# Antibody substitutions at a helix-and-sheet surface of a NIPSNAP protein

The binder, an antibody Fv, covered a surface where helices run beside a β-sheet, with acidic, basic and aromatic side chains close together. The target was a NIPSNAP domain-containing protein from a Gemmatimonadota bacterium, possibly just one domain of it. Every structure and binding effect here was predicted by computer, and none was measured.

Target: MMFRIRRYQVVPSKTEAFNDFFLTRLFPVQKRYGARLVGRFQTDDGLQIMAVWVYRSFDHYREVQSLVAEDADSIAAQEYRRQELDPLFTETDESFMTSTVPMALTELSHLEA

Starting Fv: VH: DVQLQESGPSLVKPSQTLSLTCSVTGDSKTNDDWSWIRKFPGNRLEYMGYVDDDGAKNYNPSLKSRISITRDTSKNQYYLDLNSVTTEDTATYYCANDFLRYWGQGTLVTVSA VL: DIVLTQSPATLSVTPGNSVSLSCRASQSVEKSLHWYQQKSHESPRLLIKFSSKLESGIPSRFSGSGSGTDFTLSINSVETEDFGMYFCQQSNMYPFTFGGGTKLEIK

The two are predicted to dock like this:
């Protein structure tokens, strides 16, 4: 398994717009082609966002991104962002990582009572 | 088809910043990673890093404190800045995209006093 | 970083004969290994992606095989245009790495 981490420095006042755009326009297309979201997190002020995705391998990630790039909903979403929402962030980066622990130890569902 | 061409100075002095431009022409590109690779004397190749269409960056950890890769979509260009160069940075520098499918012609940069 | 070791460093062959080039990874890269050709004064050209998938426009005399740590590029009936440097490259783990190359020269 390979994890893709993206980080964003969010334009002040754009956090809600970015989160809504992600949830309604980006995530559904990514999920359609097999990208799996581990989580998407923000700082308390909303000015830094981190998303963690998981893939079988880097090559799986490449395949997913190629399919997303050709998807009509993705193309429309990017045009909408450019016309109506940008700038959403001032800087972004990404890195690719492997897990140091078995996924069973993450146990996210066990924190809810 | 995509065509890439590197440009910039062929000689840089130690401690200065090496700055190169990749000019891109050809068919439209989607979901592309804009990479820099260098080839040292003796045929050793090193992947330096990339910037994607959102401006997300991923740099080789060996260069992370010295490297910056940026883009200007209005000019269809992207750039490499490598700070604090030494003679060990003497290499032929290539830009590439589509996960290293398309490469520029390469430009030799010599770092010498 | 994953180290890719290519052998032999130089391979001399008479045109019409077949050759095999080796790439060995320091740890498993599964099938995420790619092969490039680089002729003098040219940029690298992608030949084989994902161990065995021939890139569009590349002659069918080129083929690749392997998985895990041991990979082979085969050239069936070498032509004079085939001599030059050959590099393997892995994309299983960041940072991406390249092998040291094999020089294919005409005997």
């Amino acid at each position: 398994m390979m994890f893709r981490i993206r980080r964003y420095q969010v334009v002040p006042s754009k956090t809600e717009a970015f989160n809504d755009f992600f949830l309604t326009r980006l995530f559904p297309v990514q999920k359609r082609y097999g990208a799996r979201l581990v989580g998407r997190f923000q700082t308390d002020d909303g000015l830094q966002i981190m998303a963690v995705w998981v893939y079988r391998s880097f090559d799986h990630y490449r395949e997913v991104q190629s399919l997303v790039a050709e998807d009509a909903d993705s193309i429309a979403a990017q045009e909408y962002r450019r016309q109506e929402l940008d700038p959403l962030f001032t800087e972004t980066d990404e890195s690719f990582m492997t897990s140091t622990v078995p996924m069973a130890l993450t146990e996210l569902s066990h924190l809810e009572a | 088809d995509v065509q890439l061409q590197e440009s910039g100075p062929s000689l840089v002095k130690p401690s200065q910043t090496l700055s190169l431009t990749c000019s891109v022409t050809g068919d439209s590109k989607t979901n592309d990673d804009w990479s820099w690779i260098r080839k040292f004397p003796g045929n050793r190749l090193e992947y330096m890093g990339y910037v994607d269409d959102d401006g997300a960056k991923n740099y080789n950890p060996s260069l992370k404190s010295r490297i910056s890769i940026t883009r200007d979509t209005s000019k269809n260009q992207y750039y490499l800045d490598l700070n604090s160069v030494t003679t060990e940075d003497t290499a032929t520098y290539y830009c590439a995209n589509d996960f290293l499918r398309y490469w520029g012609q390469g430009t030799l940069v010599t770092v010498s006093a | 970083d994953i180290v890719l070791t290519q052998s032999p460093a130089t391979l001399s062959v008479t045109p019409g004969n077949s050759v095999s080039l080796s790439c060995r990874a320091s740890q498993s890269v599964e099938k995420s290994l790619h092969w490039y050709q680089q002729k003098s004064h040219e940029s690298p050209r992608l030949l084989i992606k994902f161990s065995s998938k021939l890139e569009s426009g590349i002659p069918s005399r080129f083929s690749g095989s392997g998985s895990g740590t041991d990979f082979t590029l085969s050239i069936n009936s070498v032509e004079t245009e085939d001599f030059g440097m050959y590099f393997c490259q892995q994309s299983n783990m960041y940072p991406f790495t390249f092998g040291g190359g094999t020089k294919l020269e005409i005997k």

Heavy-chain residues are marked H: and light-chain residues L:, numbered sequentially along each chain. Unprefixed residues belong to the target. Each mutant was built on, and compared with, the best design so far, called the working design.

## H:D52E/H:D98E

H:D52 in CDR-H2 formed a salt bridge with R6 and sat near the like-charged E94, while H:D98 in CDR-H3 grazed R62. Carrying both substitutions, the binder was predicted to interact far more weakly than the starting design. No reliable pose emerged. Glutamate keeps the charge but reaches farther, which may have upset the spacing between R6 and E94.

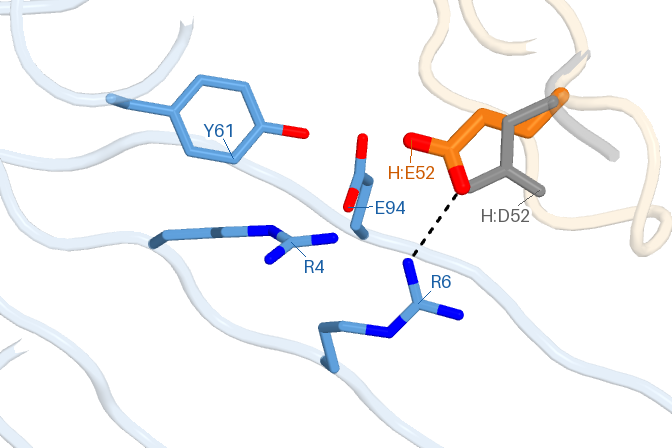
H:D52E near R4, R6, Y61 and E94, with the old side chain gray, the new one orange and target residues blue. Only one of the repeated predictions is pictured each time, with dashes for its possible hydrogen bonds; the description keeps to bonds found in a majority of the models.

## H:A56L/H:F99Y

H:A56 in CDR-H2 lay against the strand residues T92 and D93, and H:F99 in CDR-H3 against F58 and R62. The change hurt predicted binding badly, leaving the Fv without a convincing placement. Both substitutions added bulk at existing contacts, so crowding was plausible at either.

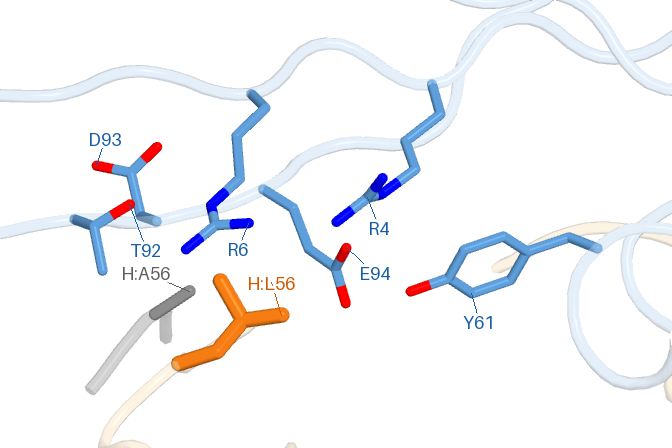
H:A56L with R4, R6, Y61, T92, D93 and E94.

## H:D98K/L:S32K

H:D98 only brushed R62, whereas L:S32 in CDR-L1 hydrogen-bonded to D59. With lysine at both, binding was likely to be much poorer, and the complex could not be modelled with confidence. A lysine near D59 sounds attractive, but two long cations may also have been repelled by R62.

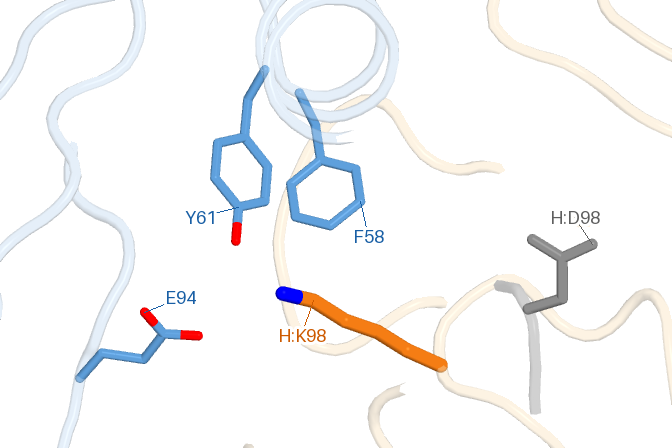
H:D98K, laid onto the earlier design's pose, with F58, Y61 and E94.

## H:D54G/L:S32Q

H:D54 in CDR-H2 paired with both R6 and R81 and rested on F89, while L:S32 had its hydrogen bond to D59. As far as predicted binding went, this mutant was highly detrimental. It found no dependable pose. Glycine removed the carboxylate serving those arginines, a likely cost, though the longer glutamine could have contributed.

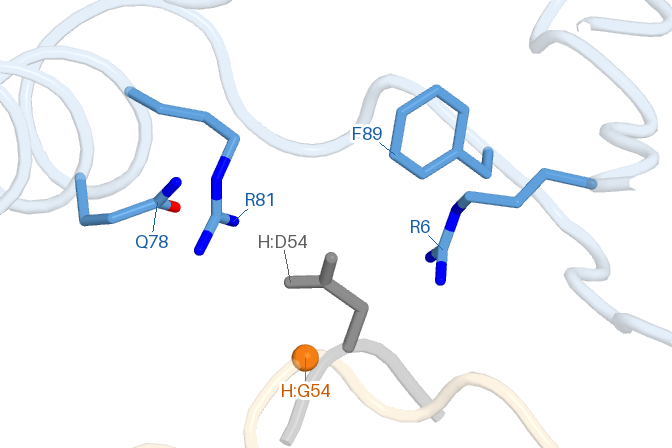
H:D54G with R6, Q78, R81 and F89.

## H:D54Y/H:F99A/L:F96W

Here the arginine-binding H:D54 changed along with H:F99 and CDR-L3's L:F96, both of which touched F58. With all three applied, contact with the target was expected to weaken sharply. The binding mode was left uncertain. Losing the acid while reshaping the aromatic packing offered several explanations that could not be separated.

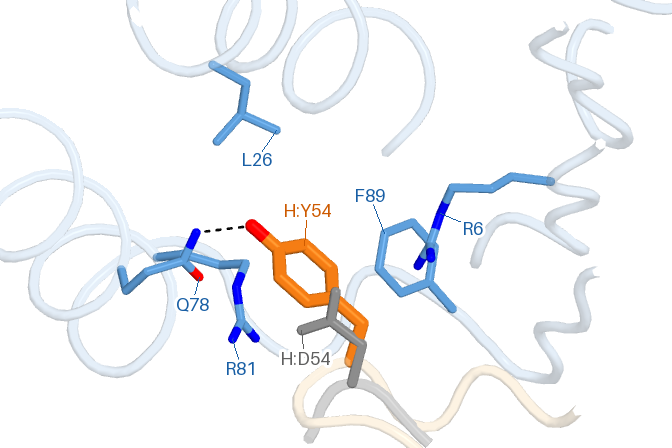
H:D54Y with R6, L26, Q78, R81 and F89.

## L:F50Q/L:S91T

L:F50 in CDR-L2 leaned on D59 and R62, and L:S91 in CDR-L3 scarcely reached F58 and R62. Carrying this pair, the binder roughly matched the working design in predicted strength, and the pair was not kept.

The pose shifted. L:Q50 hardly met D59, but L:T91 and L:H34 hydrogen-bonded to it, L:S32 bonded to S57, and L:M93 contacted T98. These gains apparently offset the lost ring.

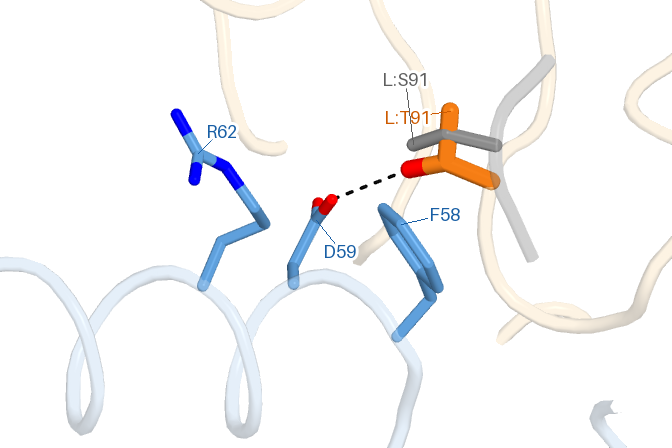
L:S91T with F58, D59 and R62.

## H:K57R/L:F50M

H:K57 in CDR-H2 skimmed T92, D93 and E94, while L:F50 covered D59 and R62. The change was about neutral for computed binding, so the working design stood.

H:R57 gained a salt bridge to E91 and a backbone-to-backbone hydrogen bond with E94. L:M50 retained the packing on D59 alone, and L:H34 bonded to D59. Evidently a ring at L:50 was dispensable at this stage, at least with new polar contacts alongside.

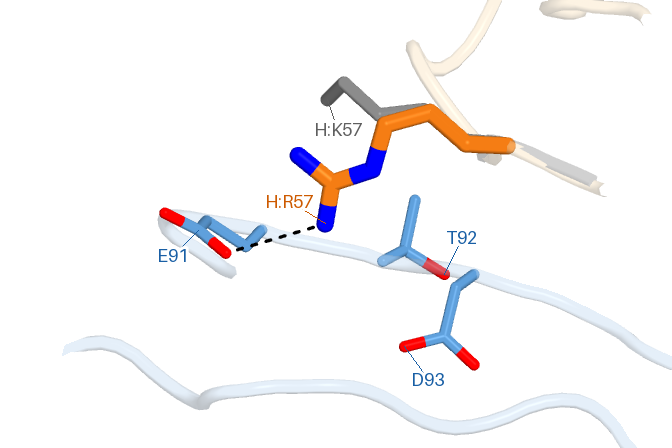
H:K57R with E91, T92 and D93.

## H:N58Y/L:F96L

H:N58 in CDR-H2 had marginal contact with E94, S95 and the target's F96, while L:F96 packed against F58. With these substitutions, binding was likely to be far poorer. No trustworthy complex resulted. Tyrosine might have crowded the strand, or leucine might have supported F58 less well.

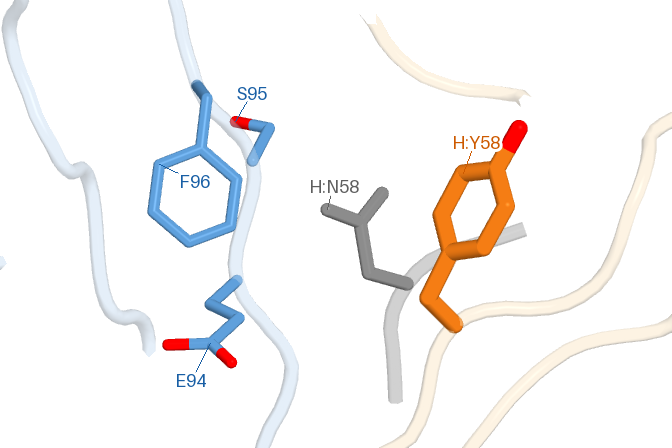
H:N58Y with E94, S95 and F96 of the target.

## H:D33E/H:D53Y

H:D33 in CDR-H1 sat near the like-charged E94, and H:D53 in CDR-H2 had no lasting target contact. For predicted binding, the pair was beneficial, and it became the working design.

H:Y53 hydrogen-bonded to R4, and H:D54 added a backbone hydrogen bond with T92. H:E33 remained near E94, so that repulsion seemed unresolved. Trading an idle acid for a longer, hydrogen-bonding ring plausibly helped, although neither substitution was tried alone.

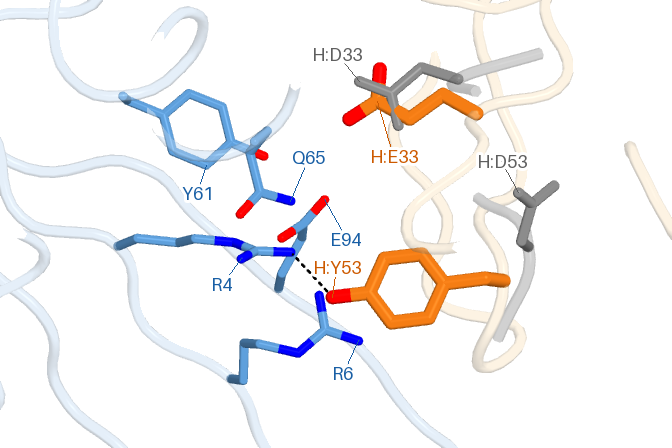
H:D53Y and H:D33E with R4, R6, Y61, Q65 and E94.

## H:K29S/H:L100R/L:S32T

H:K29 in CDR-H1 grazed A69 and E70, H:L100 in CDR-H3 made no steady contact, and L:S32 hydrogen-bonded to D59. With these three applied, the interaction was expected to strengthen greatly, and all were carried forward.

H:S29 met Q78 and E79, hydrogen-bonding to the latter. H:R100 lay against A69 and E70, and L:T32 against D59 and R62. H:E33 now formed a salt bridge with R62, while H:Y53 left R4 for Q78 and R81. Some packing was lost, by H:Y50 on E94 and L:F50 on D59. The gain probably reflected broader engagement of the helices.

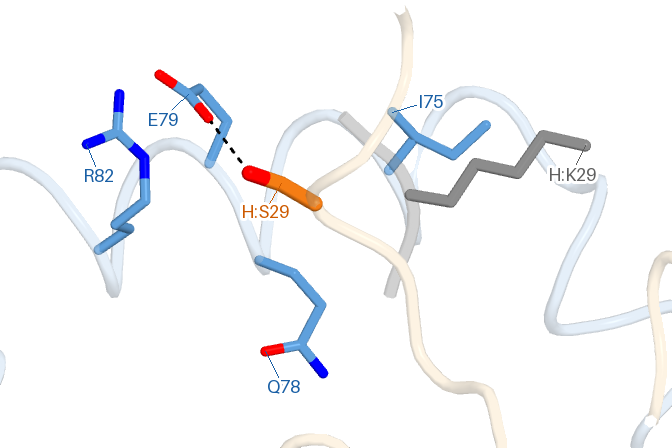
H:K29S, with the old binder laid onto the new pose, near I75, Q78, E79 and R82.

## L:T32S/L:K49Y

L:T32 rested on D59 and R62, and the framework residue L:K49 formed a salt bridge with E70. Carrying these substitutions, the binder was predicted to hold far more weakly than the working design.

L:S32 recovered its bond to D59, but L:Y49 found no stable partner. The pose moved, restoring some starting contacts and pulling H:S29 off Q78 and E79. The salt bridge, threonine's methyl group or both may have steadied the better orientation.

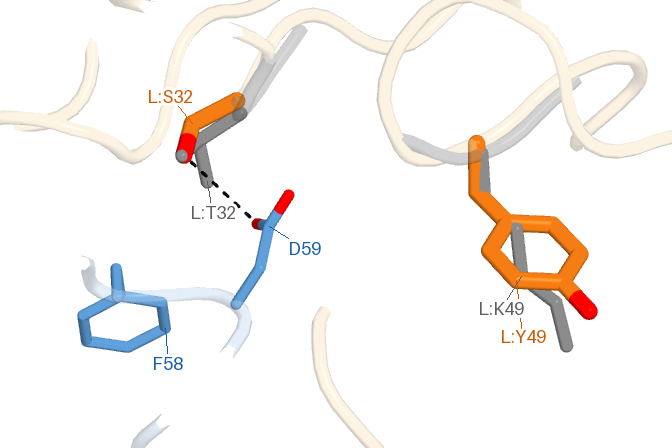
L:T32S and L:K49Y, with the old binder laid onto the new pose, near F58 and D59.

## H:F99S/H:R101F

In CDR-H3, H:F99 now packed along R62, Q65 and S66, while H:R101 just reached S66. The change helped predicted binding and was adopted.

H:S99 made a backbone hydrogen bond with S66, and H:F101 remained peripheral. H:S29 moved from Q78 and E79 to A69, and H:T30 gained a hydrogen bond to S74 and packing on A77. A smaller residue at H:99 may have let the heavy chain settle against the helices in this pose. Smallness alone was no guarantee, since the earlier alanine mutant, with different companions, had fared badly.

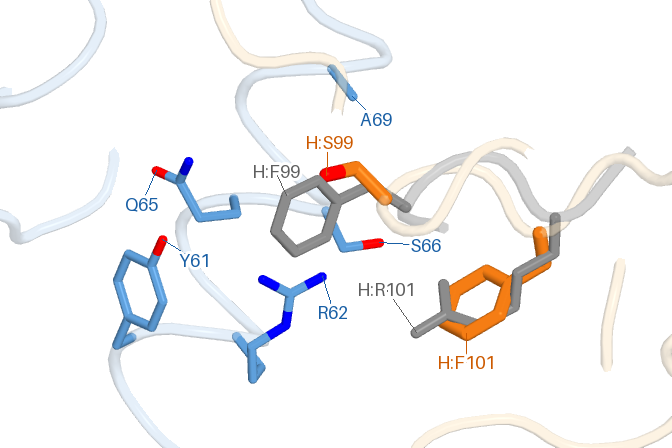
H:F99S and H:R101F with Y61, R62, Q65, S66 and A69.

## H:N31W/L:N92I

H:N31 in CDR-H1 hydrogen-bonded to the Q65 backbone and nestled against Q65, V68 and A69. L:N92 in CDR-L3 lightly touched F58 and D59. With both replaced, binding was likely to be much poorer.

H:W31 reached L26, V68 and S74, and L:I92 contacted F58. However, the Q65 bond disappeared, H:S29 left A69, and H:T30 lost S74 and A77. The indole seemed to displace its neighbours. CDR-H2 gained hydrogen bonds to R81 and Y8, but framework H:R71 came near the like-charged R81.

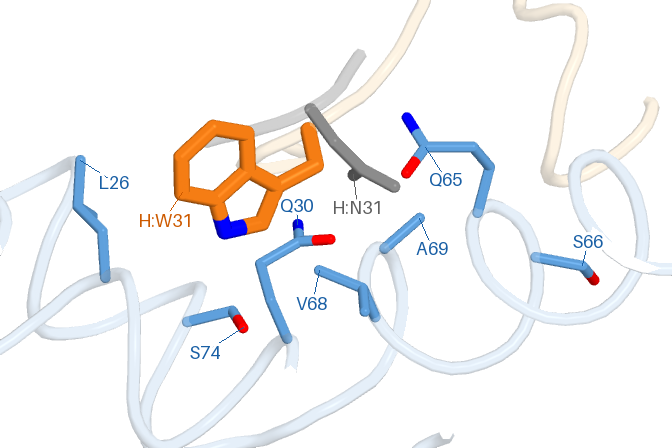
H:N31W with L26, Q30, Q65, S66, V68, A69 and S74.

## H:D27G/H:D32I

Within CDR-H1, H:D27 lay against I75 and H:D32 barely met A69. As far as computed binding went, the pair was detrimental, though less so than the preceding mutant.

H:I32 packed on A69, but H:G27 lost I75, H:T30 lost S74 and A77, and H:N31 lost V68. Glycine's flexibility or isoleucine's branching may have altered the shape of the whole loop.

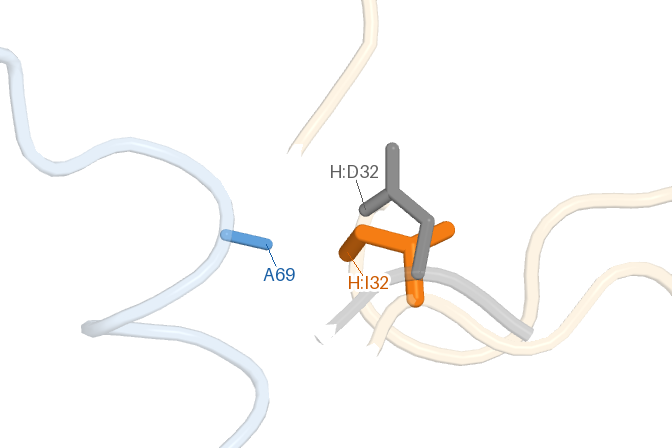
H:D32I with A69.

## H:A56P/H:S99K/H:F101Y

H:A56 covered T92, D93 and E94, H:S99 had its backbone bond to S66, and H:F101 brushed S66. With all three substituted, the interaction was expected to weaken severely.

H:P56 and H:Y101 kept their predecessors' contacts. H:K99 retained the S66 bond and added packing on Q65 and A69, but brought positive charge near R4. CDR-H1 also lost packing on V68, A69 and A77. Lysine's charge and length were the most visible suspects, although proline could have strained CDR-H2.

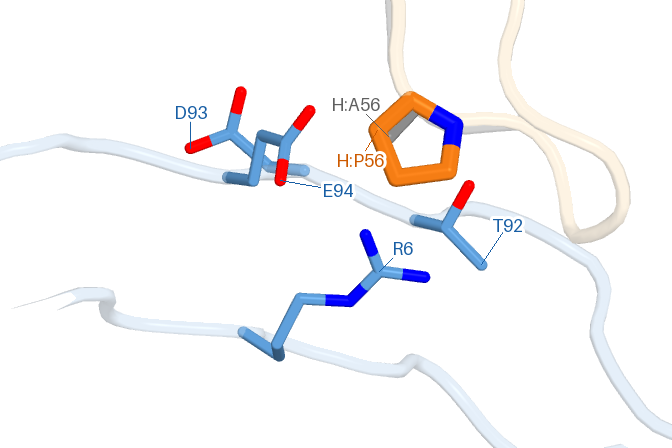
H:A56P with R6, T92, D93 and E94.

## H:R100L/L:E30K

H:R100 rested on A69. L:E30 in CDR-L1 hydrogen-bonded to S57 and the D59 backbone, despite sharing D59's charge. Carrying this pair, the binder formed a far weaker modelled interaction than the working design.

H:L100 lost steady contact, and L:K30 only skimmed S57 and D59. The pose shifted, with H:K57 engaging E91 and E94 while CDR-H1 lost contacts with A69, S74 and I75. Lysine looked complementary to D59, but it could not accept hydrogen bonds as glutamate had.

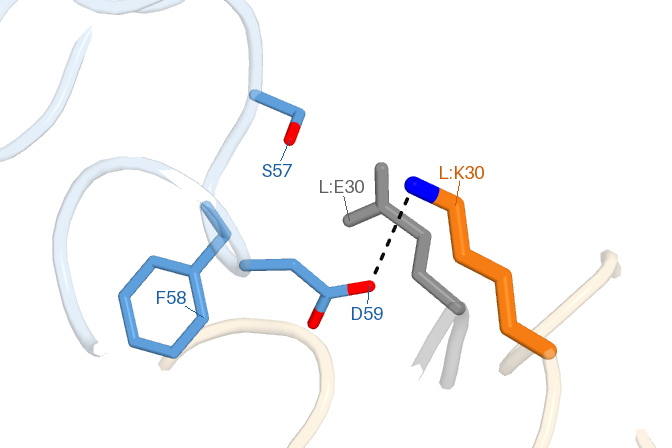
L:E30K with S57, F58 and D59.

## H:R100L/L:K31N

This time H:R100, on A69, was replaced together with L:K31, a CDR-L1 residue that scarcely touched D59. The change hurt predicted binding heavily.

Neither new residue held a steady contact. The pose shifted again, bringing L:F96 onto F58 and costing the same CDR-H1 contacts. The repeated pattern suggested that H:R100 helped position the heavy chain, though H:R100L was never tried alone.

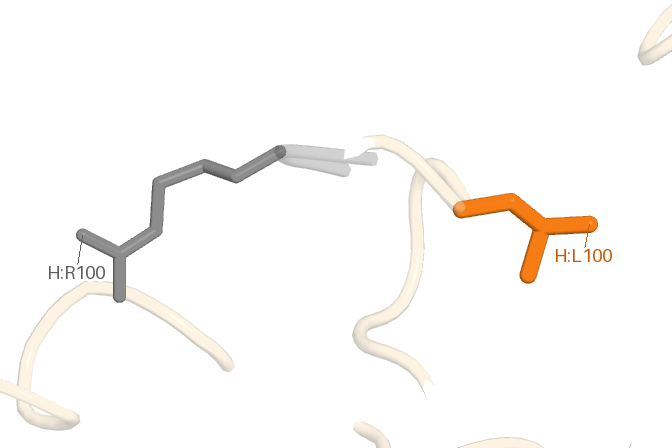
H:R100L, with the old binder laid onto the new pose and no target residue close enough to draw.

## What the predictions favored on this target

The best design combined H:K29S/H:D33E/H:D53Y/H:F99S/H:L100R/H:R101F/L:S32T. It had a confidently modelled interface and was predicted to bind far better than the start.

Final Fv: VH: DVQLQESGPSLVKPSQTLSLTCSVTGDSSTNDEWSWIRKFPGNRLEYMGYVDYDGAKNYNPSLKSRISITRDTSKNQYYLDLNSVTTEDTATYYCANDSRFYWGQGTLVTVSA VL: DIVLTQSPATLSVTPGNSVSLSCRASQSVEKTLHWYQQKSHESPRLLIKFSSKLESGIPSRFSGSGSGTDFTLSINSVETEDFGMYFCQQSNMYPFTFGGGTKLEIK

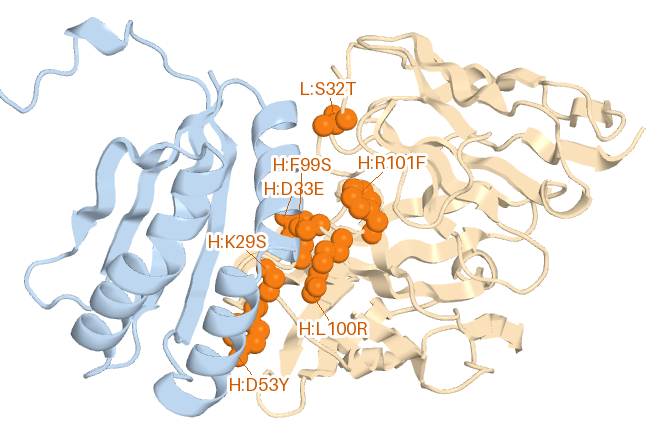
The final complex, with the target pale blue, the binder pale orange and side chains differing from the start as orange spheres.

At the sheet, the predictions favored aspartates at H:52 and H:54 to meet R6 and R81, with a small H:A56 over T92 to E94. Beside them, tyrosine at H:53 covered Q78, R81 and D86.

Along the helices, they favored compact polar residues at H:S29, H:T30, H:N31 and H:S99, with the longer H:R100 against A69. H:E33 supplied an acid for R62. On the light chain, L:E30 accepted hydrogen bonds around S57 and D59, L:T32 packed on D59 and R62, and L:Y94 covered F58 and F96. L:K49 and L:K53 paired with E70 and E63.

Since substitutions always came in groups, these preferences remained inferences. The predictions argued against removing the CDR-H2 aspartates, putting bulk at H:31 or lysine at H:99, and giving up H:R100, L:E30 or L:K49. New local contacts tended not to pay when CDR-H1 lost its overall fit against the helices.